# Nanobody mutations against an HPr family phosphocarrier protein

Target, an HPr family phosphocarrier protein from Eubacteriales: MLEFKVLLNMIEDAKKFVSIASKYNMDIIARNPKSIYEVDASSIMGMFSLDLSDPIIITTNNDELGRKFKTEVKKYIVH

Starting nanobody, numbered sequentially rather than by an antibody scheme: QVQLQESGGGLVQAGGSLRLSCAASAAISSIFAMGWYRQAPGKERAAAAAAAVAGGTIAADSVKGRFTISRDNAKNTVYLQMNSLKPEDTAVYYCAAWDLDSDEPKYWGQGTQVTVSS

Computed backbone of the complex, before any changes:
Amino acid sequence: MLEFKVLLNMIEDAKKFVSIASKYNMDIIARNPKSIYEVDASSIMGMFSLDLSDPIIITTNNDELGRKFKTEVKKYIVH
Amino acid sequence: QVQLQESGGGLVQAGGSLRLSCAASAAISSIFAMGWYRQAPGKERAAAAAAAVAGGTIAADSVKGRFTISRDNAKNTVYLQMNSLKPEDTAVYYCAAWDLDSDEPKYWGQGTQVTVSS
């Protein structure tokens, strides 16, 4: 299981992130920090129900595909 | 034909507040998100804030905590509440709207001037 943070504080970035996430056959979960509300990162409507002003937490349930995904979205990753 | 109509700009003292509104024409077939860009003198147009129909919001780092965006889905209208205004917030503010199909705004307003004096 991989976990990392991304900053998607522009509509274009968030839409691109969802497009990339949609290519992977695994669960990719997004949530605001300190929130129990989780959304599917491949769902455009789900992702845009979050507050995207600050970094969000991404969790994957497959380490092999998760590492590939993390590499592809590297430009959005923050500490 | 005007598809996005801004209002609420003007002149305000530093530390003051303004509320911008943008209404989308009924002629726009579908809206995924609406928001605000701003262009300060001598700078490129930059995203300020956006609100999605799904309820989520985005605010740029430079305005977080000071600007609040809200959306009235029934009226296809977004509001930008601008508090604690600074002279660097002086810009033309453009309403923008996205449909689901594009990564960049498909519709733009004509812009409204916000001037913050010290």
């Amino acid at each position: 299981m991989l976990e990392f943070k991304v900053l998607l504080n522009m509509i274009e970035d968030a839409k691109k992130f969802v497009s990339i996430a949609s290519k992977y056959n695994m669960d990719i979960i997004a949530r605001n920090p300190k929130s129990i509300y989780e959304v599917d990162a491949s769902s455009i409507m789900g992702m845009f129900s979050l507050d995207l002003s600050d970094p969000i937490i991404i969790t994957t349930n497959n380490d092999e595909l998760g590492r590939k995904f993390k590499t592809e979205v590297k430009k959005y990753i923050v500490h | 034909q005007v598809q996005l109509q801004e209002s609420g700009g003007g002149l305000v003292q530093a530390g003051g507040s303004l509320r911008l509104s943008c209404a989308a024409s009924a002629a726009i077939s579908s809206i995924f998100a609406m928001g605000w860009y701003r262009q300060a003198p001598g700078k490129e147009r930059a995203a300020a804030a956006a609100a999605a129909v799904a309820g989520g919001t985005i605010a740029a780092d430079s305005v977080k905590g000071r600007f609040t965006i809200s959306r009235d889905n029934a009226k296809n209208t977004v509001y930008l509440q601008m508090n604690s205004l600074k002279p660097e917030d002086t810009a033309v503010y453009y309403c923008a709207a996205w449909d689901l199909d594009s990564d960049e705004p498909k519709y733009w307003g004509q812009g409204t001037q916000v001037t913050v004096s010290s």

All structures and effects on binding described here are computed, not measured.

## Step 1

What happens when the starting nanobody receives A33G in CDR1 and A59V in CDR2?

Prediction: The pair is predicted to diminish binding sharply. In the parent, A33 only grazes target I11, and A59 makes a backbone hydrogen bond to target S53. The variant cannot be placed reliably on the target. Glycine may loosen CDR1, or branched valine may crowd its neighbors, but the effects cannot be separated. The starting design remains the parent.

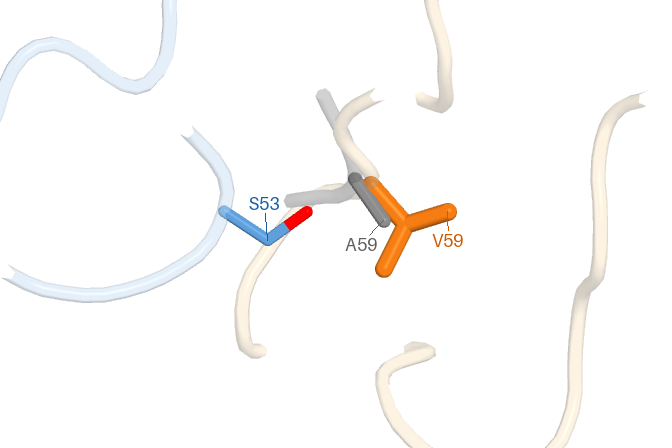
A59V is overlaid on the parent's pose near target S53, with the old side chain gray, the new one orange and target residues blue. Here and below, any dashes link polar atoms that lie close in one sampled model; the text follows the consensus of the predictions, so the two can differ.

## Step 2

How do A52Y, I58S and A59H, all in CDR2, affect the interface?

Prediction: Together they are predicted to boost binding greatly. A52 meets only target F48, whereas Y52 also reaches I11, plausibly filling space between these hydrophobic residues. The smaller S58 gives up target M10 and I11 but keeps N9 and L52. H59 retains the backbone hydrogen bond to target S53, adds another to N9, and bonds to S53 through its side chain. Credit belongs to the set, and all three mutations carry forward.

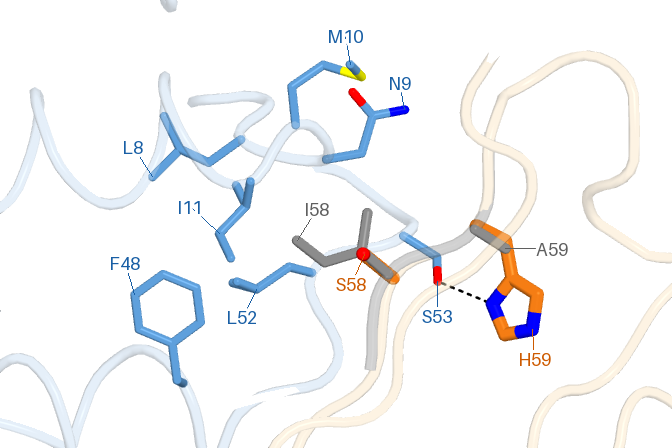
I58S and A59H are shown with target N9, M10, I11, L52 and S53.

## Step 3

What follows from A54Y in CDR2?

Prediction: This mutation is predicted to boost binding. Alanine already lies against target M45, F48 and S49, and tyrosine extends the contact to I44, which binder F32 no longer meets. A broad aromatic ring probably covers this largely hydrophobic helical patch better than a methyl group does. Y54 joins the parent.

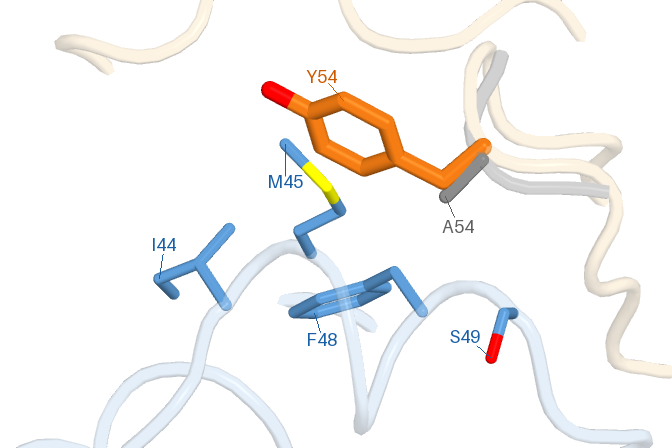
A54Y is shown with target I44, M45, F48 and S49.

## Step 4

How does the parent respond to Y52F, Y54A and S58Y in CDR2?

Prediction: The combination is predicted to diminish binding markedly. F52 keeps target I11 and F48 and adds L52, but A54 loses target I44. Y58 hydrogen-bonds to the backbone of target N9 while leaving L52, and binder H59 loses its bond to N9 and its side-chain bond to S53. Reversing step 3 and crowding H59 may both contribute. The parent is unchanged.

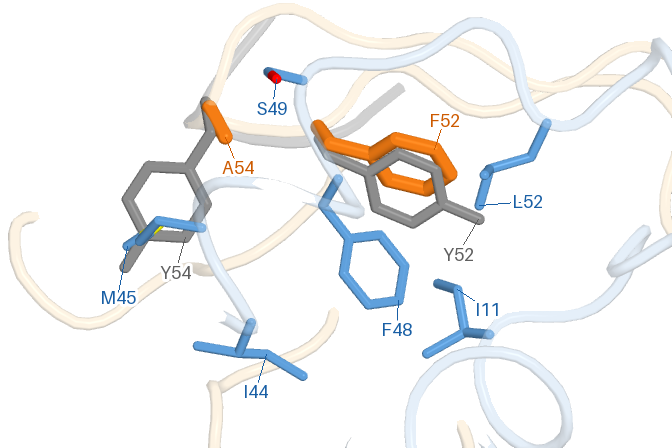
Y54A and Y52F are shown with target I11, I44, M45, F48, S49 and L52.

## Step 5

What does S58F in CDR2 do on its own?

Prediction: A steep drop in binding is predicted. Serine sits against target N9 and L52, while phenylalanine meets N9 and S53. Next door, binder H59 loses its hydrogen bonds to both N9 and S53. A similar disruption accompanies Y58 in step 4, suggesting that a ring here pushes its neighbor out of position. S58 stays.

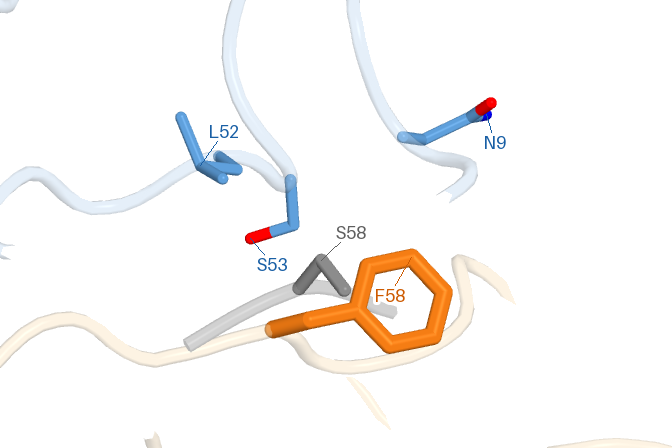
S58F is shown with target N9, L52 and S53.

## Step 6

What is the effect of T57S and H59Y in CDR2 with W98V in CDR3?

Prediction: These mutations are predicted to diminish binding substantially. S57 preserves the backbone pairing with target L50 and L52, and V98, like tryptophan, touches target I11. Y59 keeps only the backbone bond to target S53, and binder S58 comes away from N9 and L52. Tyrosine may be unable to reproduce histidine's bonding geometry, although it is not tested alone. None is kept.

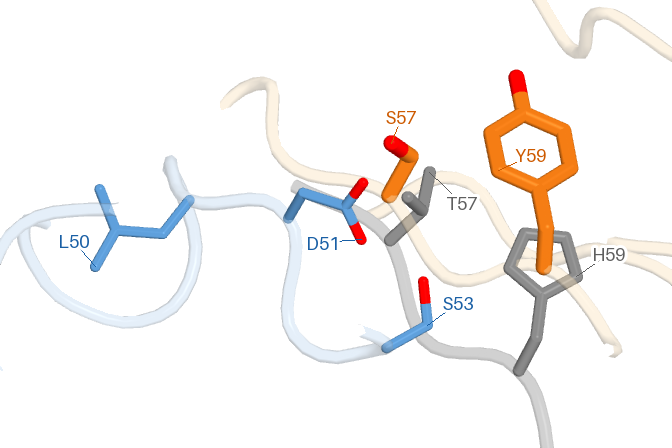
T57S and H59Y are shown with target L50, D51 and S53.

## Step 7

How does Y54H in CDR2 compare with the parent?

Prediction: Histidine is predicted to diminish binding strongly. It holds on to target M45 and F48 but loses I44 and S49, and binder H59 loses its bond to target N9. This smaller, more polar ring seems a poorer match for the hydrophobic patch than tyrosine. The parent retains Y54.

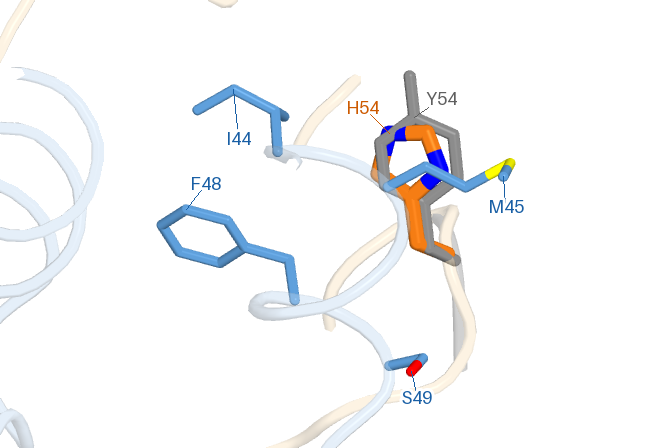
Y54H is shown with target I44, M45, F48 and S49.

## Step 8

What comes of pairing Y52A in CDR2 with D101P in CDR3?

Prediction: Binding is predicted to diminish greatly, and the nanobody docks differently. Position 52 leaves target I11 and F48 and merely brushes Y37, E38 and V39. Position 101, previously just grazing target K15, now rests against S49, L50 and D51. Removing the ring, constraining CDR3 with proline, or both could explain the move. The parent stands.

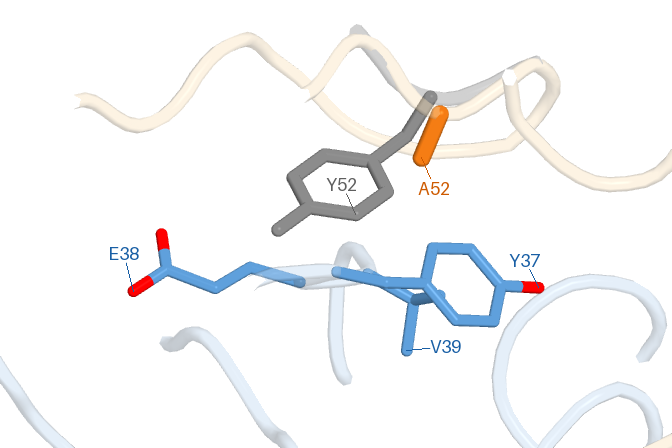
Y52A is shown with the parent overlaid on the variant's pose, near target Y37, E38 and V39.

## Step 9

What results from Y52F in CDR2 together with S102G in CDR3?

Prediction: The pair is predicted to boost binding. F52 maintains contact with target I11 and F48 and gains L52, so these nonpolar surroundings appear not to need a hydroxyl. G102 preserves serine's backbone hydrogen bond to target K15, although binder D103 loses its salt bridge to that lysine. Neither mutation is isolated, but the result suggests that Y52F is not the main liability in step 4. Both carry forward.

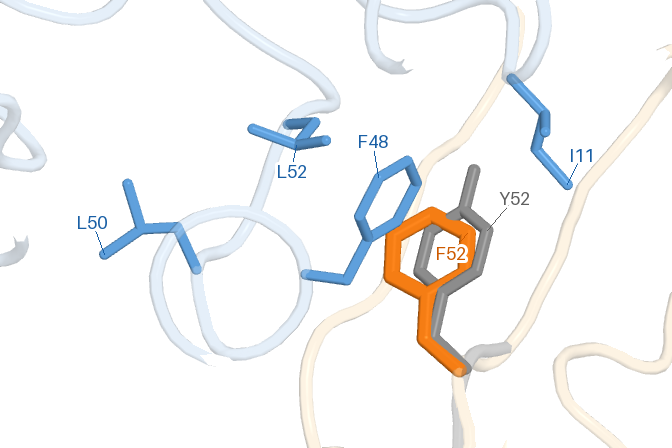
Y52F is shown with target I11, F48, L50 and L52.

## Step 10

How do L100K, D101Y and D103E in CDR3 affect binding?

Prediction: The trio is predicted to diminish binding sharply. Position 100 still makes its backbone bond to target K15, position 101 still only skims K15, and position 103 still meets target E12. These contacts do not explain the decline, though adding a lysine and removing an aspartate near K15 could be electrostatically unfavorable. The parent is retained.

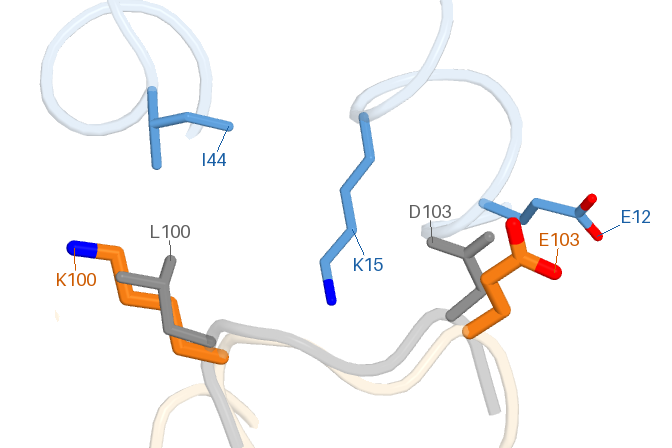
L100K and D103E are shown with target E12, K15 and I44.

## Step 11

What happens with G56L in CDR2?

Prediction: A large loss of binding is predicted, with no dependable docking arrangement. In the parent, G56 forms a backbone-to-backbone hydrogen bond with target F48. Such a close approach may leave no room for leucine, or may require a backbone shape that glycine adopts more easily. G56 stays.

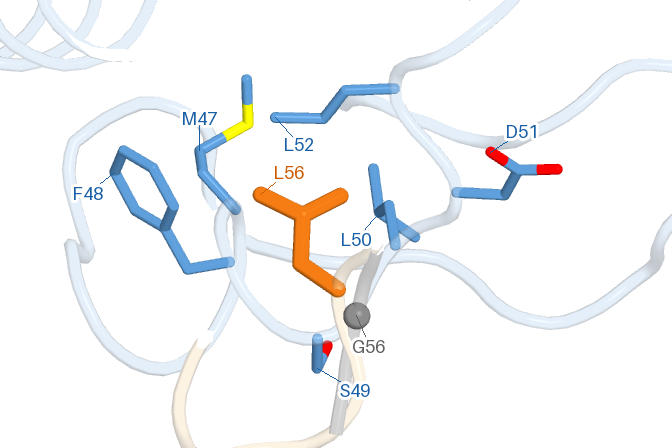
G56L is overlaid on the parent's pose near target M47, F48, S49, L50, D51 and L52.

## Step 12

What does A50F in CDR2 change?

Prediction: Phenylalanine is predicted to boost binding. Alanine hardly reaches target I11, whereas the ring settles against it, probably filling a hydrophobic gap. Binder T57 also gains a hydrogen bond to target D51, and binder W98 gains contact with E12. Meanwhile, binder F32 leaves target K15 and binder F52 leaves target L52. F50 enters the parent.

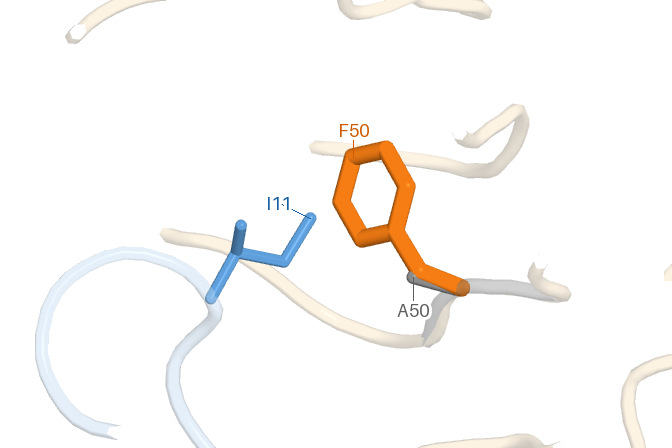
A50F is shown with target I11.

## Step 13

How does the design fare with S58M in CDR2 plus W98S and G102Y in CDR3?

Prediction: This set is predicted to diminish binding severely, and no trustworthy complex emerges. In the parent, S58 meets target N9 and L52, W98 covers target I11 and E12, and G102 bonds through its backbone to target K15. Shrinking the tryptophan could remove useful packing, while enlarging the other two could cause crowding. All three mutations are discarded.

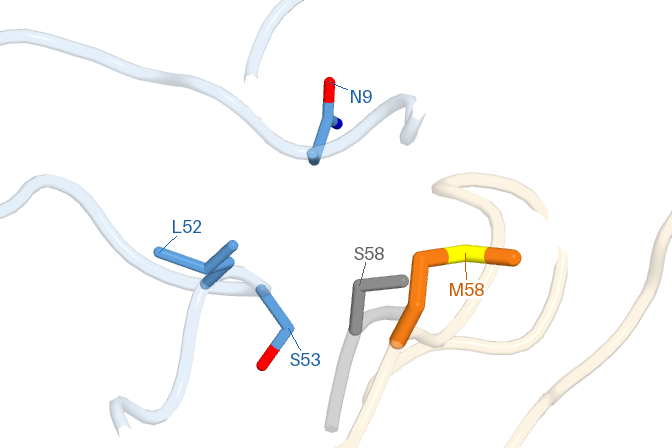
S58M is shown with target N9, L52 and S53.

## Step 14

What is the effect of A33G in CDR1 combined with F52M in CDR2?

Prediction: Binding is predicted to diminish heavily, and the variant's position on the target is uncertain. The parent's A33 just brushes target I11, while F52 spans I11 and F48. Flexible methionine may substitute poorly for a flat ring. However, A33G also appears in step 1 with a similar result, so either mutation could be responsible. The parent does not change.

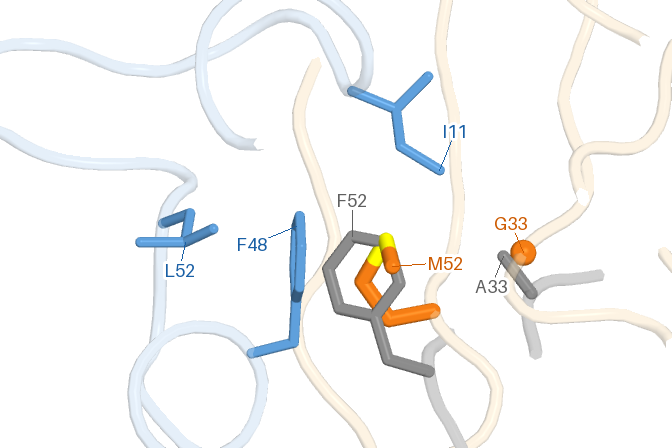
F52M and A33G are shown with target I11, F48 and L52.

## Step 15

What follows from F50V in CDR2?

Prediction: Valine is predicted to diminish binding. Unlike phenylalanine against target I11, it makes no consistent contact with the target. Binder F32 picks up I11, but the hydrogen bonds from binder T57 to target D51 and binder H59 to target N9 disappear. Together with step 12, this suggests that alanine and valine are both too short here. F50 remains.

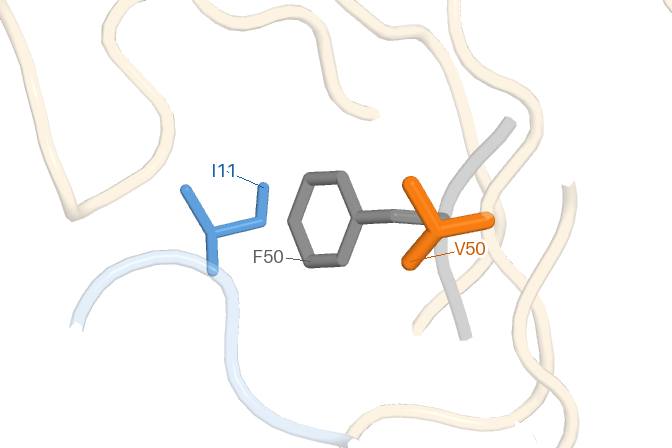
F50V is shown with target I11.

## Step 16

How does F52I in CDR2 compare with the parent?

Prediction: This single mutation is predicted to diminish binding drastically, leaving no reliable model of the complex. Isoleucine is hydrophobic, but its branched shape may not bridge target I11 and F48 as phenylalanine does. Since the starting design docks with alanine here, a ring seems beneficial rather than essential, and branching may carry its own cost. F52 is kept.

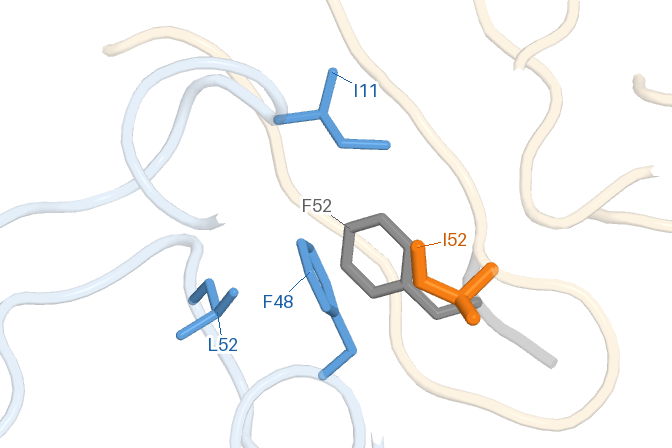
F52I is shown with target I11, F48 and L52.

## Step 17

What results from T57L in CDR2 and L100S in CDR3?

Prediction: The two are predicted to diminish binding considerably. L57 keeps the backbone pairing with target L50 and L52 but, lacking a hydroxyl, loses the hydrogen bond to D51. S100 has no lasting target contact, forfeiting leucine's backbone bond to target K15. Leucine may help position that stretch of CDR3, but either loss could matter. Neither mutation carries forward.

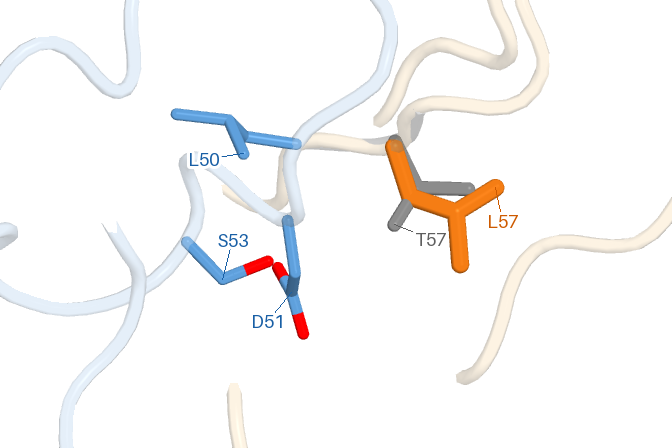
T57L is shown with target L50, D51 and S53.

## Step 18

What happens with F32W in CDR1, F50Y in CDR2 and G102P in CDR3?

Prediction: A pronounced fall in binding is predicted, and the variant has no convincing placement. The parent's F32 meets target F48, F50 meets target I11, and G102 bonds to target K15. Tryptophan adds bulk, tyrosine brings a hydroxyl to a nonpolar contact, and proline restricts the backbone and removes its NH donor. Their individual effects are unresolved, and the parent is retained.

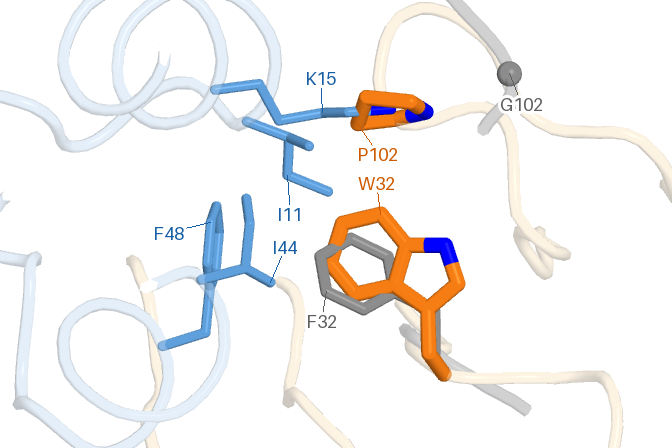
F32W and G102P are overlaid on the parent's pose near target I11, K15, I44 and F48.

## What this target wants from a binder

The best design comes from step 12 and carries A50F, A52F, A54Y, I58S, A59H and S102G. Its interface is modelled with confidence, and it is predicted to bind far better than the starting nanobody.

Final sequence: QVQLQESGGGLVQAGGSLRLSCAASAAISSIFAMGWYRQAPGKERAAAAFAFVYGGTSHADSVKGRFTISRDNAKNTVYLQMNSLKPEDTAVYYCAAWDLDGDEPKYWGQGTQVTVSS

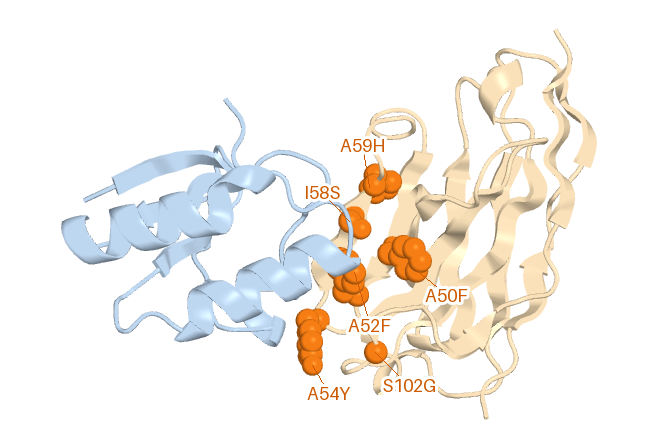
The final complex shows the target in pale blue and the binder in pale orange, with side chains that differ from the start as orange spheres.

The predictions favor aromatic side chains over the target's hydrophobic helical surface. Binder F50 and F52 meet target I11, binder F32 and F52 meet target F48, and binder Y54 covers target I44, M45, F48 and S49. Single mutations support phenylalanine over alanine or valine at binder position 50, phenylalanine over isoleucine at 52, and tyrosine over alanine or histidine at 54.

Along the target's loops, they favor compact residues and hydrogen bonds. Binder G56 and T57 pair with the backbone of target F48, L50 and L52, and T57 also bonds to D51. A small S58 appears to let binder H59 engage target N9 and S53. From the framework, D61 bonds to target N9, and K64 bonds to target S53 and forms a salt bridge with D54.

In CDR3, the favored design rests W98 against target I11 and E12 and holds target K15 through the backbones of L100 and G102. The evidence is less specific here, because these positions change only in combinations.

The clearest things to avoid, according to the predictions, are bulk at binder position 56, an aromatic ring at 58, and replacement of the rings at 50, 52 and 54 with smaller side chains.